Nanobody substitutions against a DUF982 protein

The target is a DUF982 domain-containing protein from the Rhizobium/Agrobacterium group.

Target sequence: MATGDWEKPVIIALPGFAHREVAGPFEALALLNEGWPTMAGAPFIKAKVACRAALEDRITPEQARRDFERAAREASRFQR

Starting nanobody, numbered sequentially along the chain: QVQLQESGGGLVQAGGSLRLSCAASERIYSRYSMGWFRQGPGKEREFAAAITVVLRNTYYADSVKGRFTISRDNDKNTVYLQMNSLKPDDTAVYYCAALSILKFNPDFRPENFDYWGQGTQVTVSS

In silico complex, binder last:
Amino acid sequence: MATGDWEKPVIIALPGFAHREVAGPFEALALLNEGWPTMAGAPFIKAKVACRAALEDRITPEQARRDFERAAREASRFQR
Amino acid sequence: QVQLQESGGGLVQAGGSLRLSCAASERIYSRYSMGWFRQGPGKEREFAAAITVVLRNTYYADSVKGRFTISRDNDKNTVYLQMNSLKPDDTAVYYCAALSILKFNPDFRPENFDYWGQGTQVTVSS
């Protein structure tokens, strides 16, 4: 079954984004693909893998949520 | 039943302009990044332009950069390719294509695109 949105959205405020509520793995993966501040590092890679896996019903949406949160924390350490 | 349908091709003189349209089903339009490819006589299909599904970032082949503009119209589930300053070398069949978020890669290789239109001919005369 396709994964649904998270019970609680992830709030991000990153360079190049306004304050954004990310509702689930689809939107999260889109942001990681389309304009994530850094394309390097383990948190970024793990978040992309996890969000893909959640959309493919291989893991729960909440497992992907945790990995996305880690990627967002790492990305917030960049000023550009 | 038809997933992607191009329109707007035709014959135009060098220096002219055309706007191509790609009407997509709501499901494809809302969940796929969209691209345009072209295939000239005797050539392989090559990437021309793409626009991403959520942030609407745009990408262009070097050969069309500055002359072509890709855009999306959410009200019509339609993607456009505005082609200005057309050259005879732009003569090709132009294809609309859709790239799944699961296969996204900014190299825009044609094998990663899941859906393709039938193509529309653009012919640029001297």

Every structure and binding outcome here is a computer prediction, and none has been measured.

Q: In round 1, binder Val54 in CDR2 rests on target Ala30 and hydrogen-bonds through its backbone to target Glu34, which binder Arg56 only grazes. Does Val54→Met + Arg56→His improve predicted binding?

A: Yes, and this variant becomes the working design. Met54 keeps the old contacts and also reaches Phe26, Glu27 and Leu31 on the target helix, while His56 stays peripheral. The longer, flexible methionine probably covers more of the helix, though its effect is not separated from that of His56.

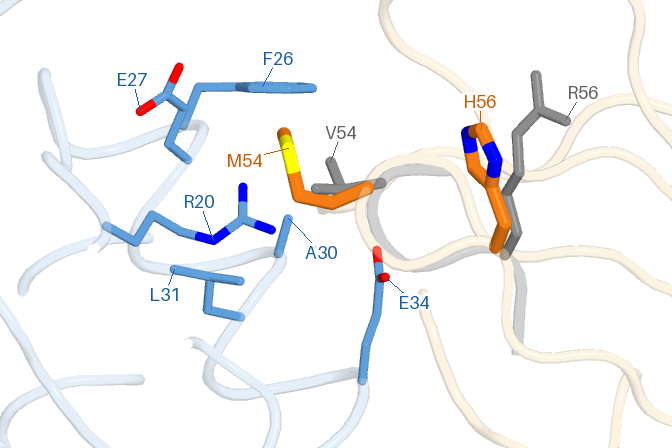
Val54→Met + Arg56→His near target Phe26, Glu27, Ala30, Leu31 and Glu34, with old side chains gray, new ones orange and target residues blue. These views use one predicted model apiece and draw its polar contacts as dashes; some don't hold up in repeat predictions, and the text doesn't count them.

Q: In round 2, binder Met54 lies along that helix and binder Asn57 hydrogen-bonds to the backbone of target Glu34. Is Met54→Val + Asn57→Ile a predicted upgrade over the working design?

A: No, it is a sideways move and is not kept. Val54 gives up target Phe26, Glu27 and Leu31, and Ile57 trades the hydrogen bond for packing against target Glu34. A helpful nonpolar contact at 57 may be offsetting the shorter reach at 54.

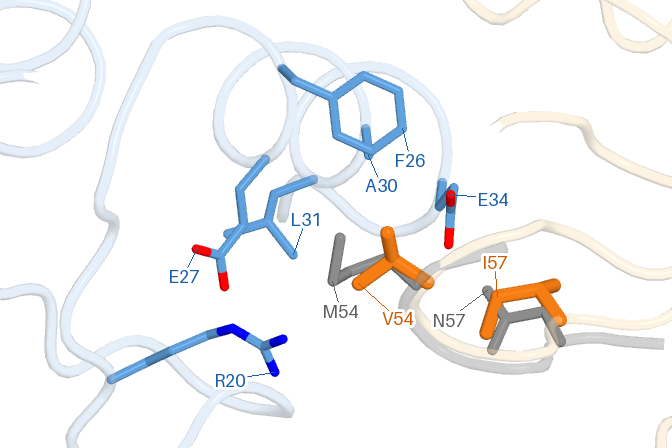
Met54→Val + Asn57→Ile beside target Phe26, Glu27, Ala30, Leu31 and Glu34.

Q: In round 3, binder Leu55 sits against target Phe17, Leu31 and Glu34, and binder Asn57 has its bond to the Glu34 backbone. What is Leu55→Arg + Asn57→Leu likely to do to binding?

A: It is predicted to enhance it, and both substitutions are carried forward. Arg55 retains leucine's contacts and adds hydrogen bonds to the backbone of target Gly16 and Glu34, while Leu57 leans on Glu34. Arginine plausibly suits this spot because its long stem can pack while its tip donates hydrogen bonds to loop carbonyls. Leu57 may share the credit.

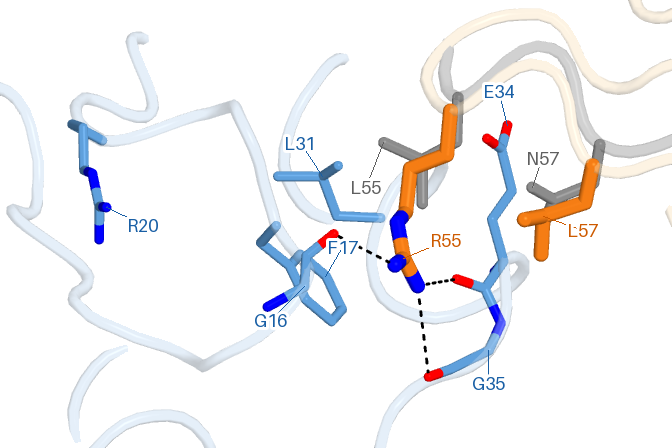
Leu55→Arg + Asn57→Leu among target Gly16, Phe17, Leu31 and Glu34.

Q: In round 4, binder Ser33 in CDR1 just brushes target Glu34. Binder Ile101 in CDR3 nestles against target Phe26, Leu29 and Ala30, its backbone bonded to target Asn33. Is predicted binding preserved with Ser33→Lys + Ile101→Leu?

A: No, it is greatly reduced, and the working design stands. The variant cannot be placed reliably on the target, so its contacts are unknown. A long, charged lysine may not fit where serine does, or leucine's different branching may suit the helix poorly.

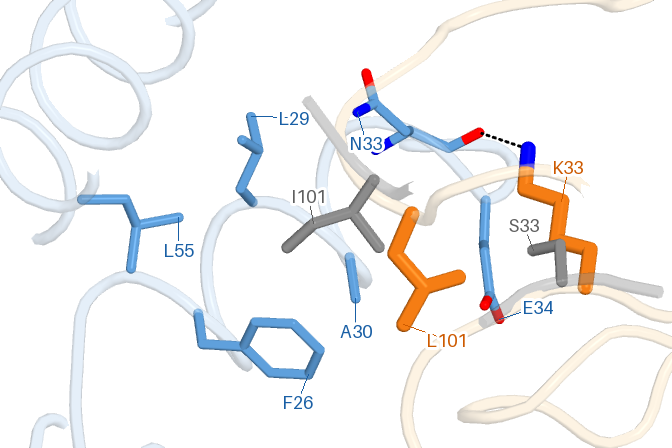
Ser33→Lys + Ile101→Leu with target Phe26, Leu29, Ala30, Asn33 and Glu34.

Q: In round 5, binder Thr52 in CDR2 touches and hydrogen-bonds to target Glu34, which binder His56 scarcely reaches. Is Thr52→Asp + His56→Asn a gain, a loss or neutral for predicted binding?

A: It is a large loss and is discarded. No trustworthy bound arrangement emerges. Aspartate would put a negative charge beside the target's glutamate, so repulsion is a reasonable guess, although Asn56 cannot be cleared.

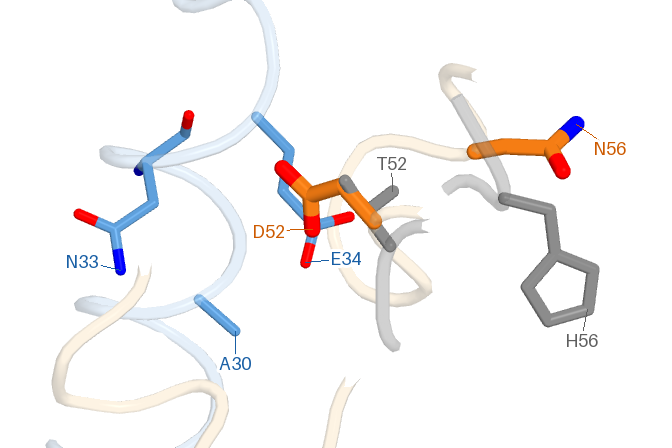
Thr52→Asp + His56→Asn, overlaid on the working design's pose, near target Ala30, Asn33 and Glu34.

Q: In round 6, binder Arg55 lies against target Phe17 and Leu31 and bonds to the target backbone at Gly16 and Glu34. Binder Phe104 in CDR3 rests on target Asn33. Does Arg55→Leu + Phe104→Trp improve modelled binding?

A: No, it makes predicted binding worse, and neither substitution is kept. Leu55 preserves the packing but cannot form arginine's side-chain hydrogen bonds, and Trp104 still meets only target Asn33. The missing bonds are a likely cause, in line with round 3, though the larger ring may also cost something.

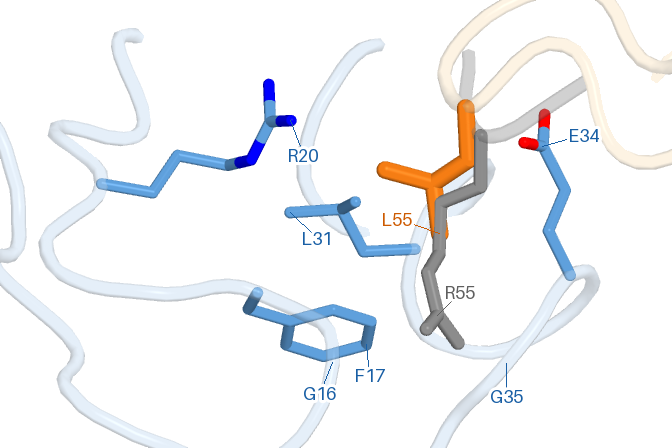
Arg55→Leu beside target Gly16, Phe17, Leu31 and Glu34.

Q: In round 7, binder Leu102 contacts the helical target residues Arg52 and Leu55, with a backbone hydrogen bond to that arginine. Binder Phe104 covers target Asn33. Is Leu102→Ile + Phe104→Gln an upgrade in computed binding?

A: No, it is a downgrade and is dropped. Ile102 keeps those contacts and adds target Glu56, and Gln104 still touches target Asn33. The contacts do not explain the decline, though losing the broad aromatic face at 104 could matter.

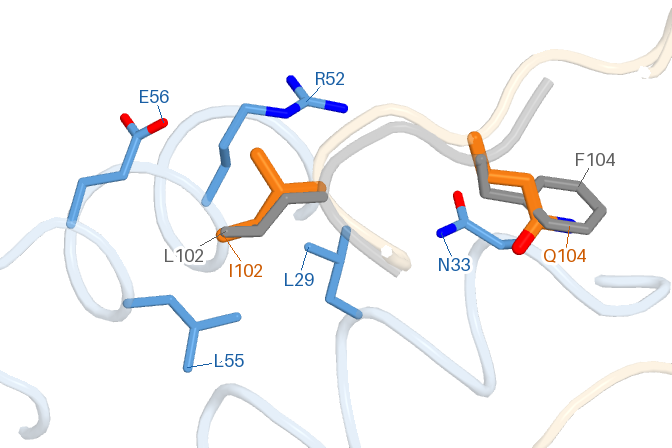
Leu102→Ile + Phe104→Gln near target Asn33, Arg52, Leu55 and Glu56.

Q: In round 8, binder Ile101 occupies the patch formed by target Phe26, Leu29 and Ala30, and binder Leu102 meets target Arg52 and Leu55. What is Ile101→Leu + Leu102→Thr likely to do to binding?

A: It is expected to diminish it sharply, so the working design is unchanged. Both new residues keep the same partners, which leaves the reason uncertain. The smaller, polar threonine may cover target Leu55 less well. Leu101 also appears in round 4, but is never tested alone.

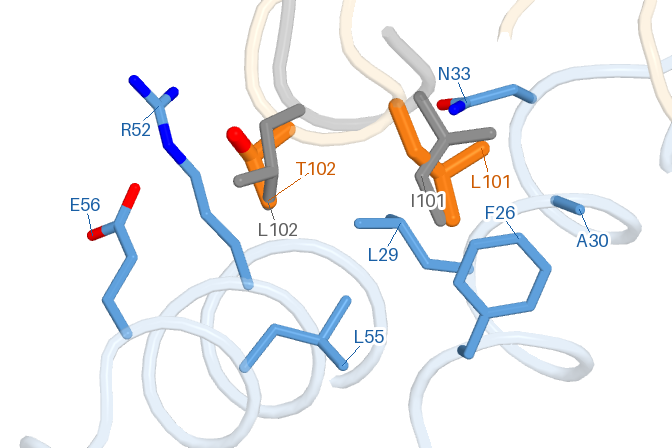
Ile101→Leu + Leu102→Thr with target Phe26, Leu29, Ala30, Arg52 and Leu55.

Q: In round 9, binder Met54 now touches target His19, Phe26, Glu27 and Ala30, and binder Ile101 touches target Phe26, Leu29 and Ala30. Is modelled binding preserved with Met54→Trp + Ile101→Trp?

A: No, it falls steeply, and the pair is set aside. The complex is too uncertain to read contacts from. Both positions face the same stretch of helix, which may lack room for such bulky, rigid rings.

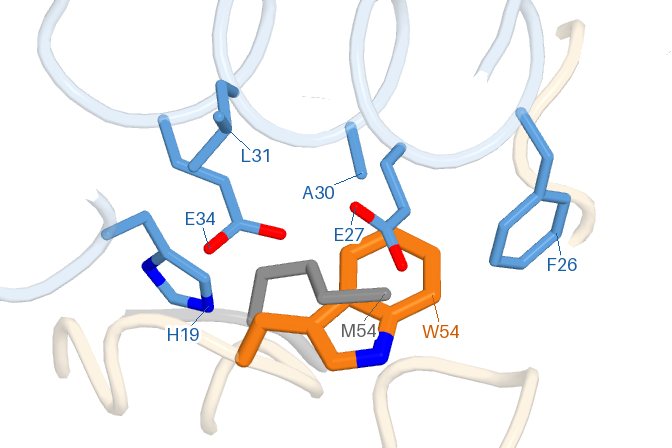
Met54→Trp, overlaid on the working design's pose, near target His19, Phe26, Glu27 and Ala30.

Q: In round 10, binder Ile101 again sits on target Phe26, Leu29 and Ala30, and binder Leu102 on target Arg52 and Leu55. Is Ile101→Val + Leu102→Phe a gain, a loss or neutral for predicted binding?

A: It is a gain, and both substitutions join the working design. Val101 holds all of isoleucine's contacts with a smaller side chain, while Phe102 keeps leucine's and extends to target Leu29. A compact, beta-branched residue beside a flat ring probably fits this largely nonpolar surface more closely, but the credit belongs to the pair.

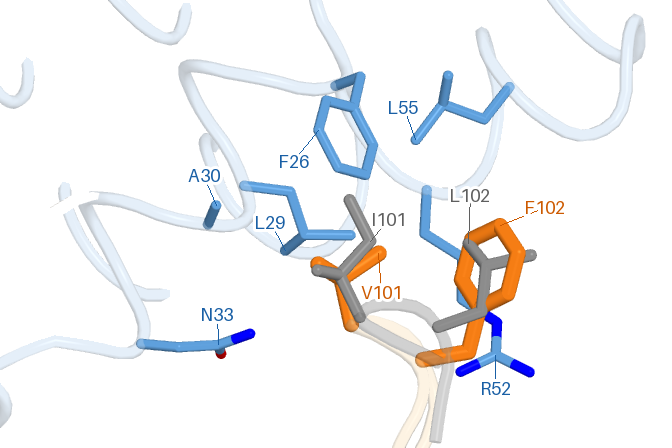
Ile101→Val + Leu102→Phe against target Phe26, Leu29, Ala30, Arg52 and Leu55.

Q: In round 11, the backbone of binder Val53 hydrogen-bonds to target Glu34, and binder Phe104 lies over target Asn33. Does Val53→Pro + Phe104→Leu improve predicted binding?

A: No, it makes it far worse, and the variant is not adopted. No dependable pose is found. Proline has no backbone NH to donate and restricts loop shape, so it could disrupt how CDR2 holds target Glu34. Removing the ring at 104 may add to the damage.

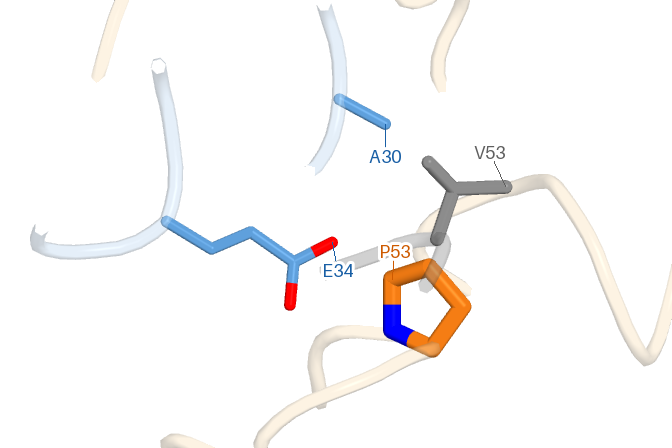
Val53→Pro beside target Ala30 and Glu34.

Q: In round 12, binder Arg55 spans target Gly16, Phe17, Leu31 and Glu34, and binder Leu57 flanks Glu34. Is Arg55→Asn + Leu57→Ile a predicted upgrade over the working design?

A: No, it is a large downgrade and goes no further. Asn55 keeps target Phe17, still bonds to Glu34 and finds a hydrogen bond to target Arg20. However, it loses the Gly16 bond and the packing against Leu31 and Glu34. Ile57 has the same partner as leucine, so asparagine's short reach is the likelier problem.

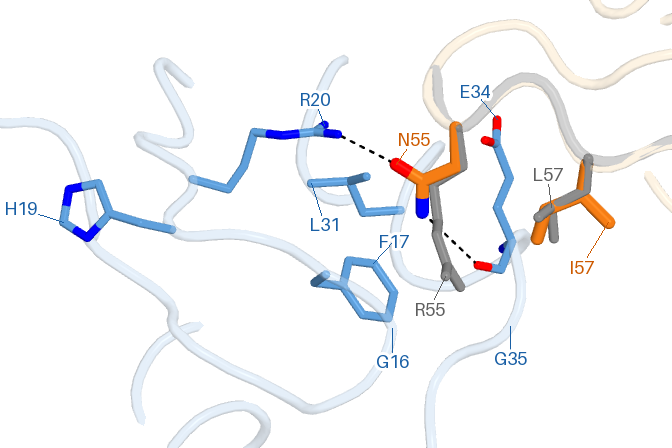
Arg55→Asn + Leu57→Ile among target Gly16, Phe17, Arg20, Leu31 and Glu34.

Q: In round 13, binder Thr52 hydrogen-bonds to target Glu34, and binder Met54 currently lies against target His19, Glu27 and Ala30. What is Thr52→Ser + Met54→Leu likely to do to binding?

A: It is predicted to diminish it, so Thr52 and Met54 stay. Ser52 maintains threonine's contacts, while Leu54 exchanges target His19 for Leu31. Branched leucine may follow the surface less well than methionine, or threonine's methyl group may help orient its hydroxyl.

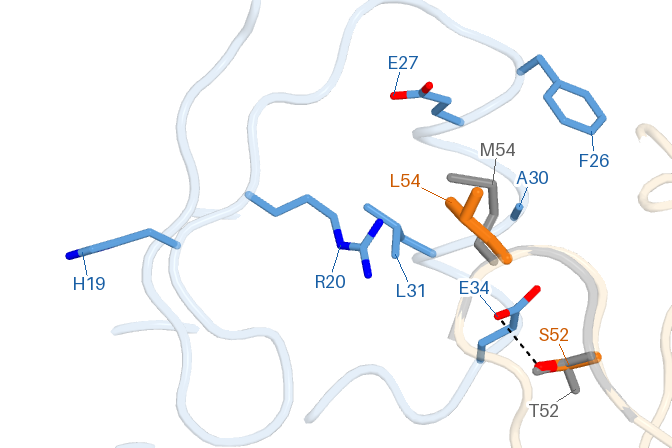
Thr52→Ser + Met54→Leu near target His19, Glu27, Ala30, Leu31 and Glu34.

Q: In round 14, binder Arg31 in CDR1 leans on target Phe26, and binder Phe102 contacts target Leu29, Arg52 and Leu55. Is computed binding preserved with Arg31→Leu + Phe102→Trp?

A: No, it is much reduced, and both are discarded. Leu31 still meets target Phe26, but Trp102 loses target Leu29 despite its greater size. The indole may not seat as the phenyl ring does, and arginine may offer the Phe26 ring a cation–π attraction that leucine cannot.

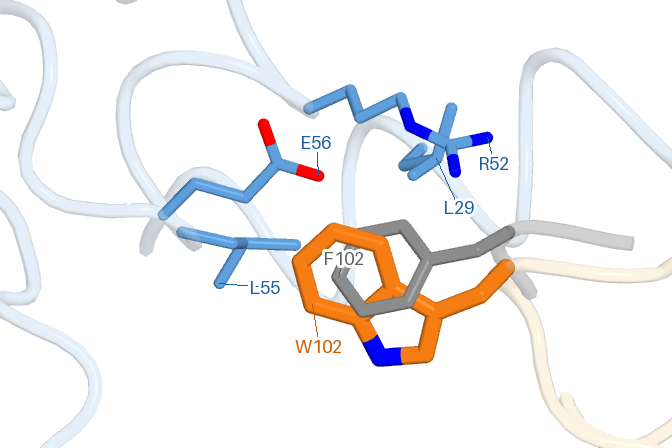
Phe102→Trp beside target Leu29, Arg52, Leu55 and Glu56.

Q: In round 15, binder Arg55 bonds to the target backbone at Gly16 and Glu34, and binder Val101 fits against target Phe26, Leu29 and Ala30. Is Arg55→Tyr + Val101→Met a gain, a loss or neutral for modelled binding?

A: It is a large loss, leaving the working design as it is. Both residues keep their packing partners, but Tyr55 lacks arginine's side-chain hydrogen bonds, and binder Phe102 loses its backbone bond to target Arg52. The longer Met101 may nudge its neighbor out of place, so both loops could suffer.

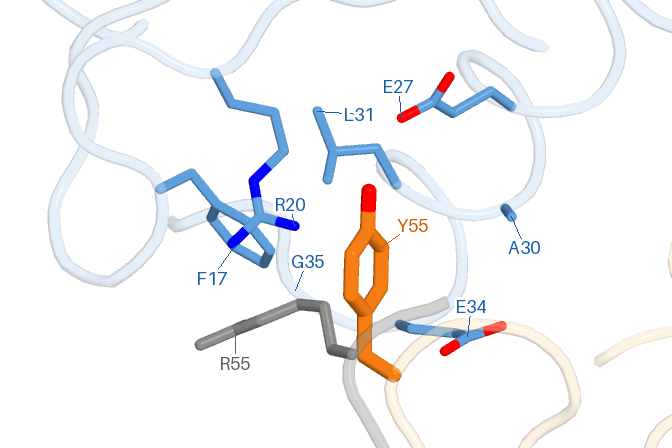
Arg55→Tyr near target Phe17, Arg20, Leu31 and Glu34.

Q: In round 16, binder Arg55 again bridges target Gly16 and Glu34 beside Phe17 and Leu31, with binder Leu57 against Glu34. Does Arg55→Tyr + Leu57→Tyr improve predicted binding?

A: No, it makes it far worse, and neither is retained. Tyr55 adds contact with target Arg20 and Tyr57 stays on target Glu34, but arginine's bonds to the target backbone vanish again. With round 15, this suggests that aromatic packing cannot replace them, although tyrosine at 55 is never tested alone.

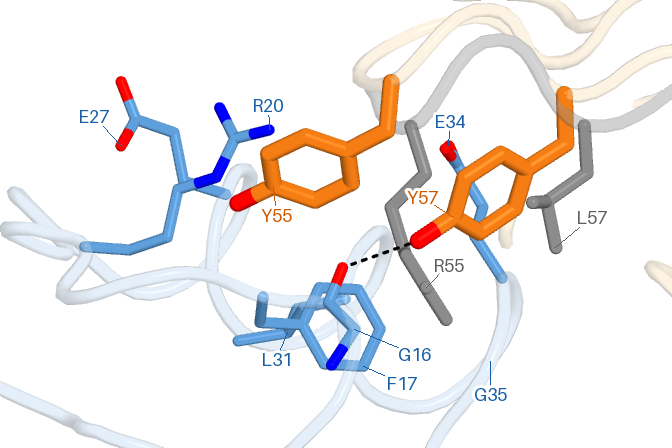
Arg55→Tyr + Leu57→Tyr among target Gly16, Phe17, Arg20, Leu31 and Glu34.

Q: In round 17, binder Val53 engages target Glu34 through its backbone, and binder Phe104 sits on target Asn33. Is Val53→Tyr + Phe104→Glu an upgrade in computed binding?

A: No, it is a steep downgrade and is left behind. Tyr53 reaches target Ala30 and hydrogen-bonds to target Glu27, Glu104 forms a salt bridge with target Lys48, and binder Arg55 gains a bond to the backbone of target Gly35. Meanwhile, binder Met54 loses target Ala30, Arg55 loses target Leu31, and Phe102 loses its bond to target Arg52. The new interactions seem to displace more valuable ones.

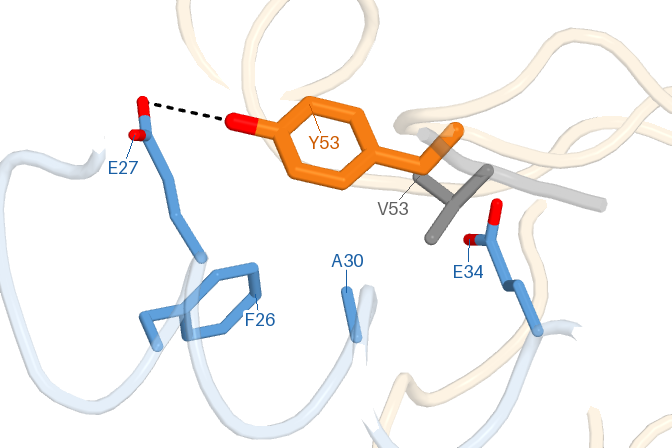
Val53→Tyr beside target Phe26, Glu27, Ala30 and Glu34.

Q: In round 18, binder Val53 and Met54 both make backbone hydrogen bonds to target Glu34, and Met54 also covers target His19, Glu27 and Ala30. What is Val53→Ser + Met54→Tyr likely to do to binding?

A: It is expected to diminish it greatly, and the working design stands. The variant's placement is too doubtful to assign contacts. As in round 9, a large ring at 54 may crowd the helix, and serine may also loosen the loop.

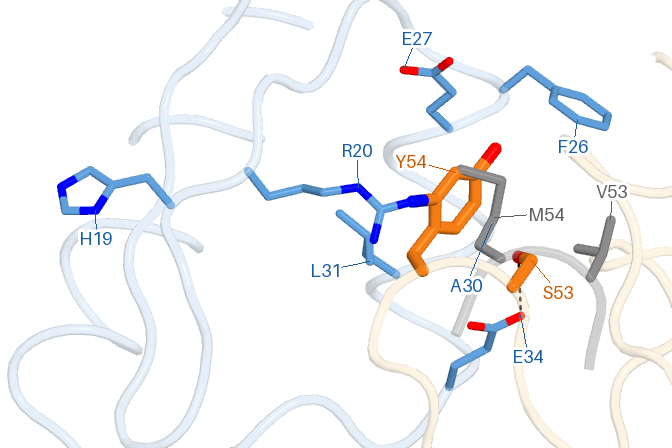
Val53→Ser + Met54→Tyr with target His19, Glu27, Ala30 and Glu34.

Q: In round 19, binder Ser30 makes only glancing contact with target Phe26, and binder Phe104 rests against target Asn33. Is predicted binding preserved with Ser30→Thr + Phe104→His?

A: No, it is reduced, and the pair is not kept. Thr30 remains marginal, while His104 stays on target Asn33 and adds a hydrogen bond to its backbone. The contacts alone do not account for this. Perhaps the new bond fails to repay the cost of taking a more polar ring out of water.

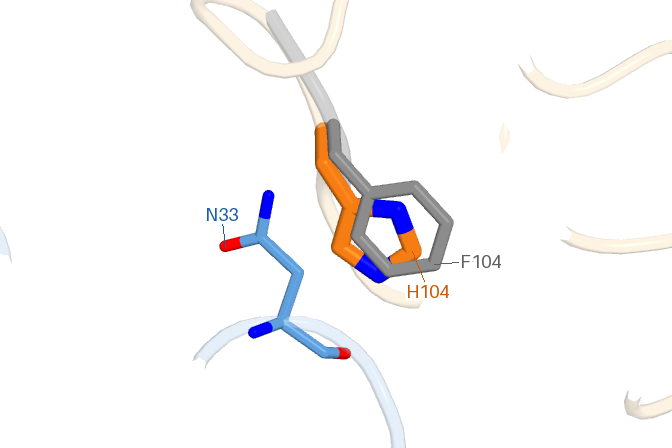
Phe104→His beside target Asn33.

The best design overall is the one from round 10, carrying Val54→Met + Leu55→Arg + Arg56→His + Asn57→Leu + Ile101→Val + Leu102→Phe. It is predicted to bind far better than the starting nanobody, and its interface is modelled with confidence.

Final sequence: QVQLQESGGGLVQAGGSLRLSCAASERIYSRYSMGWFRQGPGKEREFAAAITVMRHLTYYADSVKGRFTISRDNDKNTVYLQMNSLKPDDTAVYYCAALSVFKFNPDFRPENFDYWGQGTQVTVSS

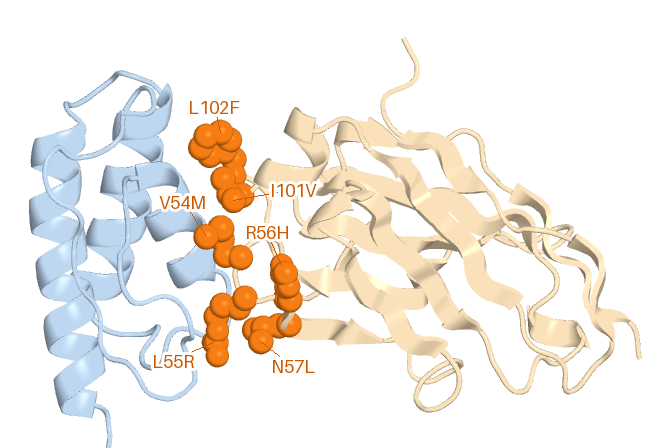
The final complex, with the target pale blue, the binder pale orange and side chains that differ from the start as orange spheres.

The predictions favor a binder whose CDR2 surrounds target Glu34, using the hydroxyl of Thr52, the backbone of positions 53 to 55 and a nonpolar Leu57. Within that loop they favor flexible methionine at 54 along the target helix. At 55 they favor arginine, which packs against target Phe17 and Leu31 while bonding to the target backbone at Gly16 and Glu34.

In CDR3, they favor a compact, beta-branched residue at 101 against target Phe26, Leu29 and Ala30, phenylalanine at 102 across target Leu29, Arg52 and Leu55, and phenylalanine at 104 over target Asn33. Binder Arg31 adds contact with target Phe26.

Because the substitutions come in pairs, these preferences are inferences. With that limit, the predictions argue against an acid at binder position 52, proline at 53, large rings at 53, 54 or 101, and shorter or aromatic residues at 55. They also disfavor threonine or tryptophan at 102 and every replacement tried at 104. They reward side chains that extend a contact while the existing hydrogen bonds and packing stay largely in place.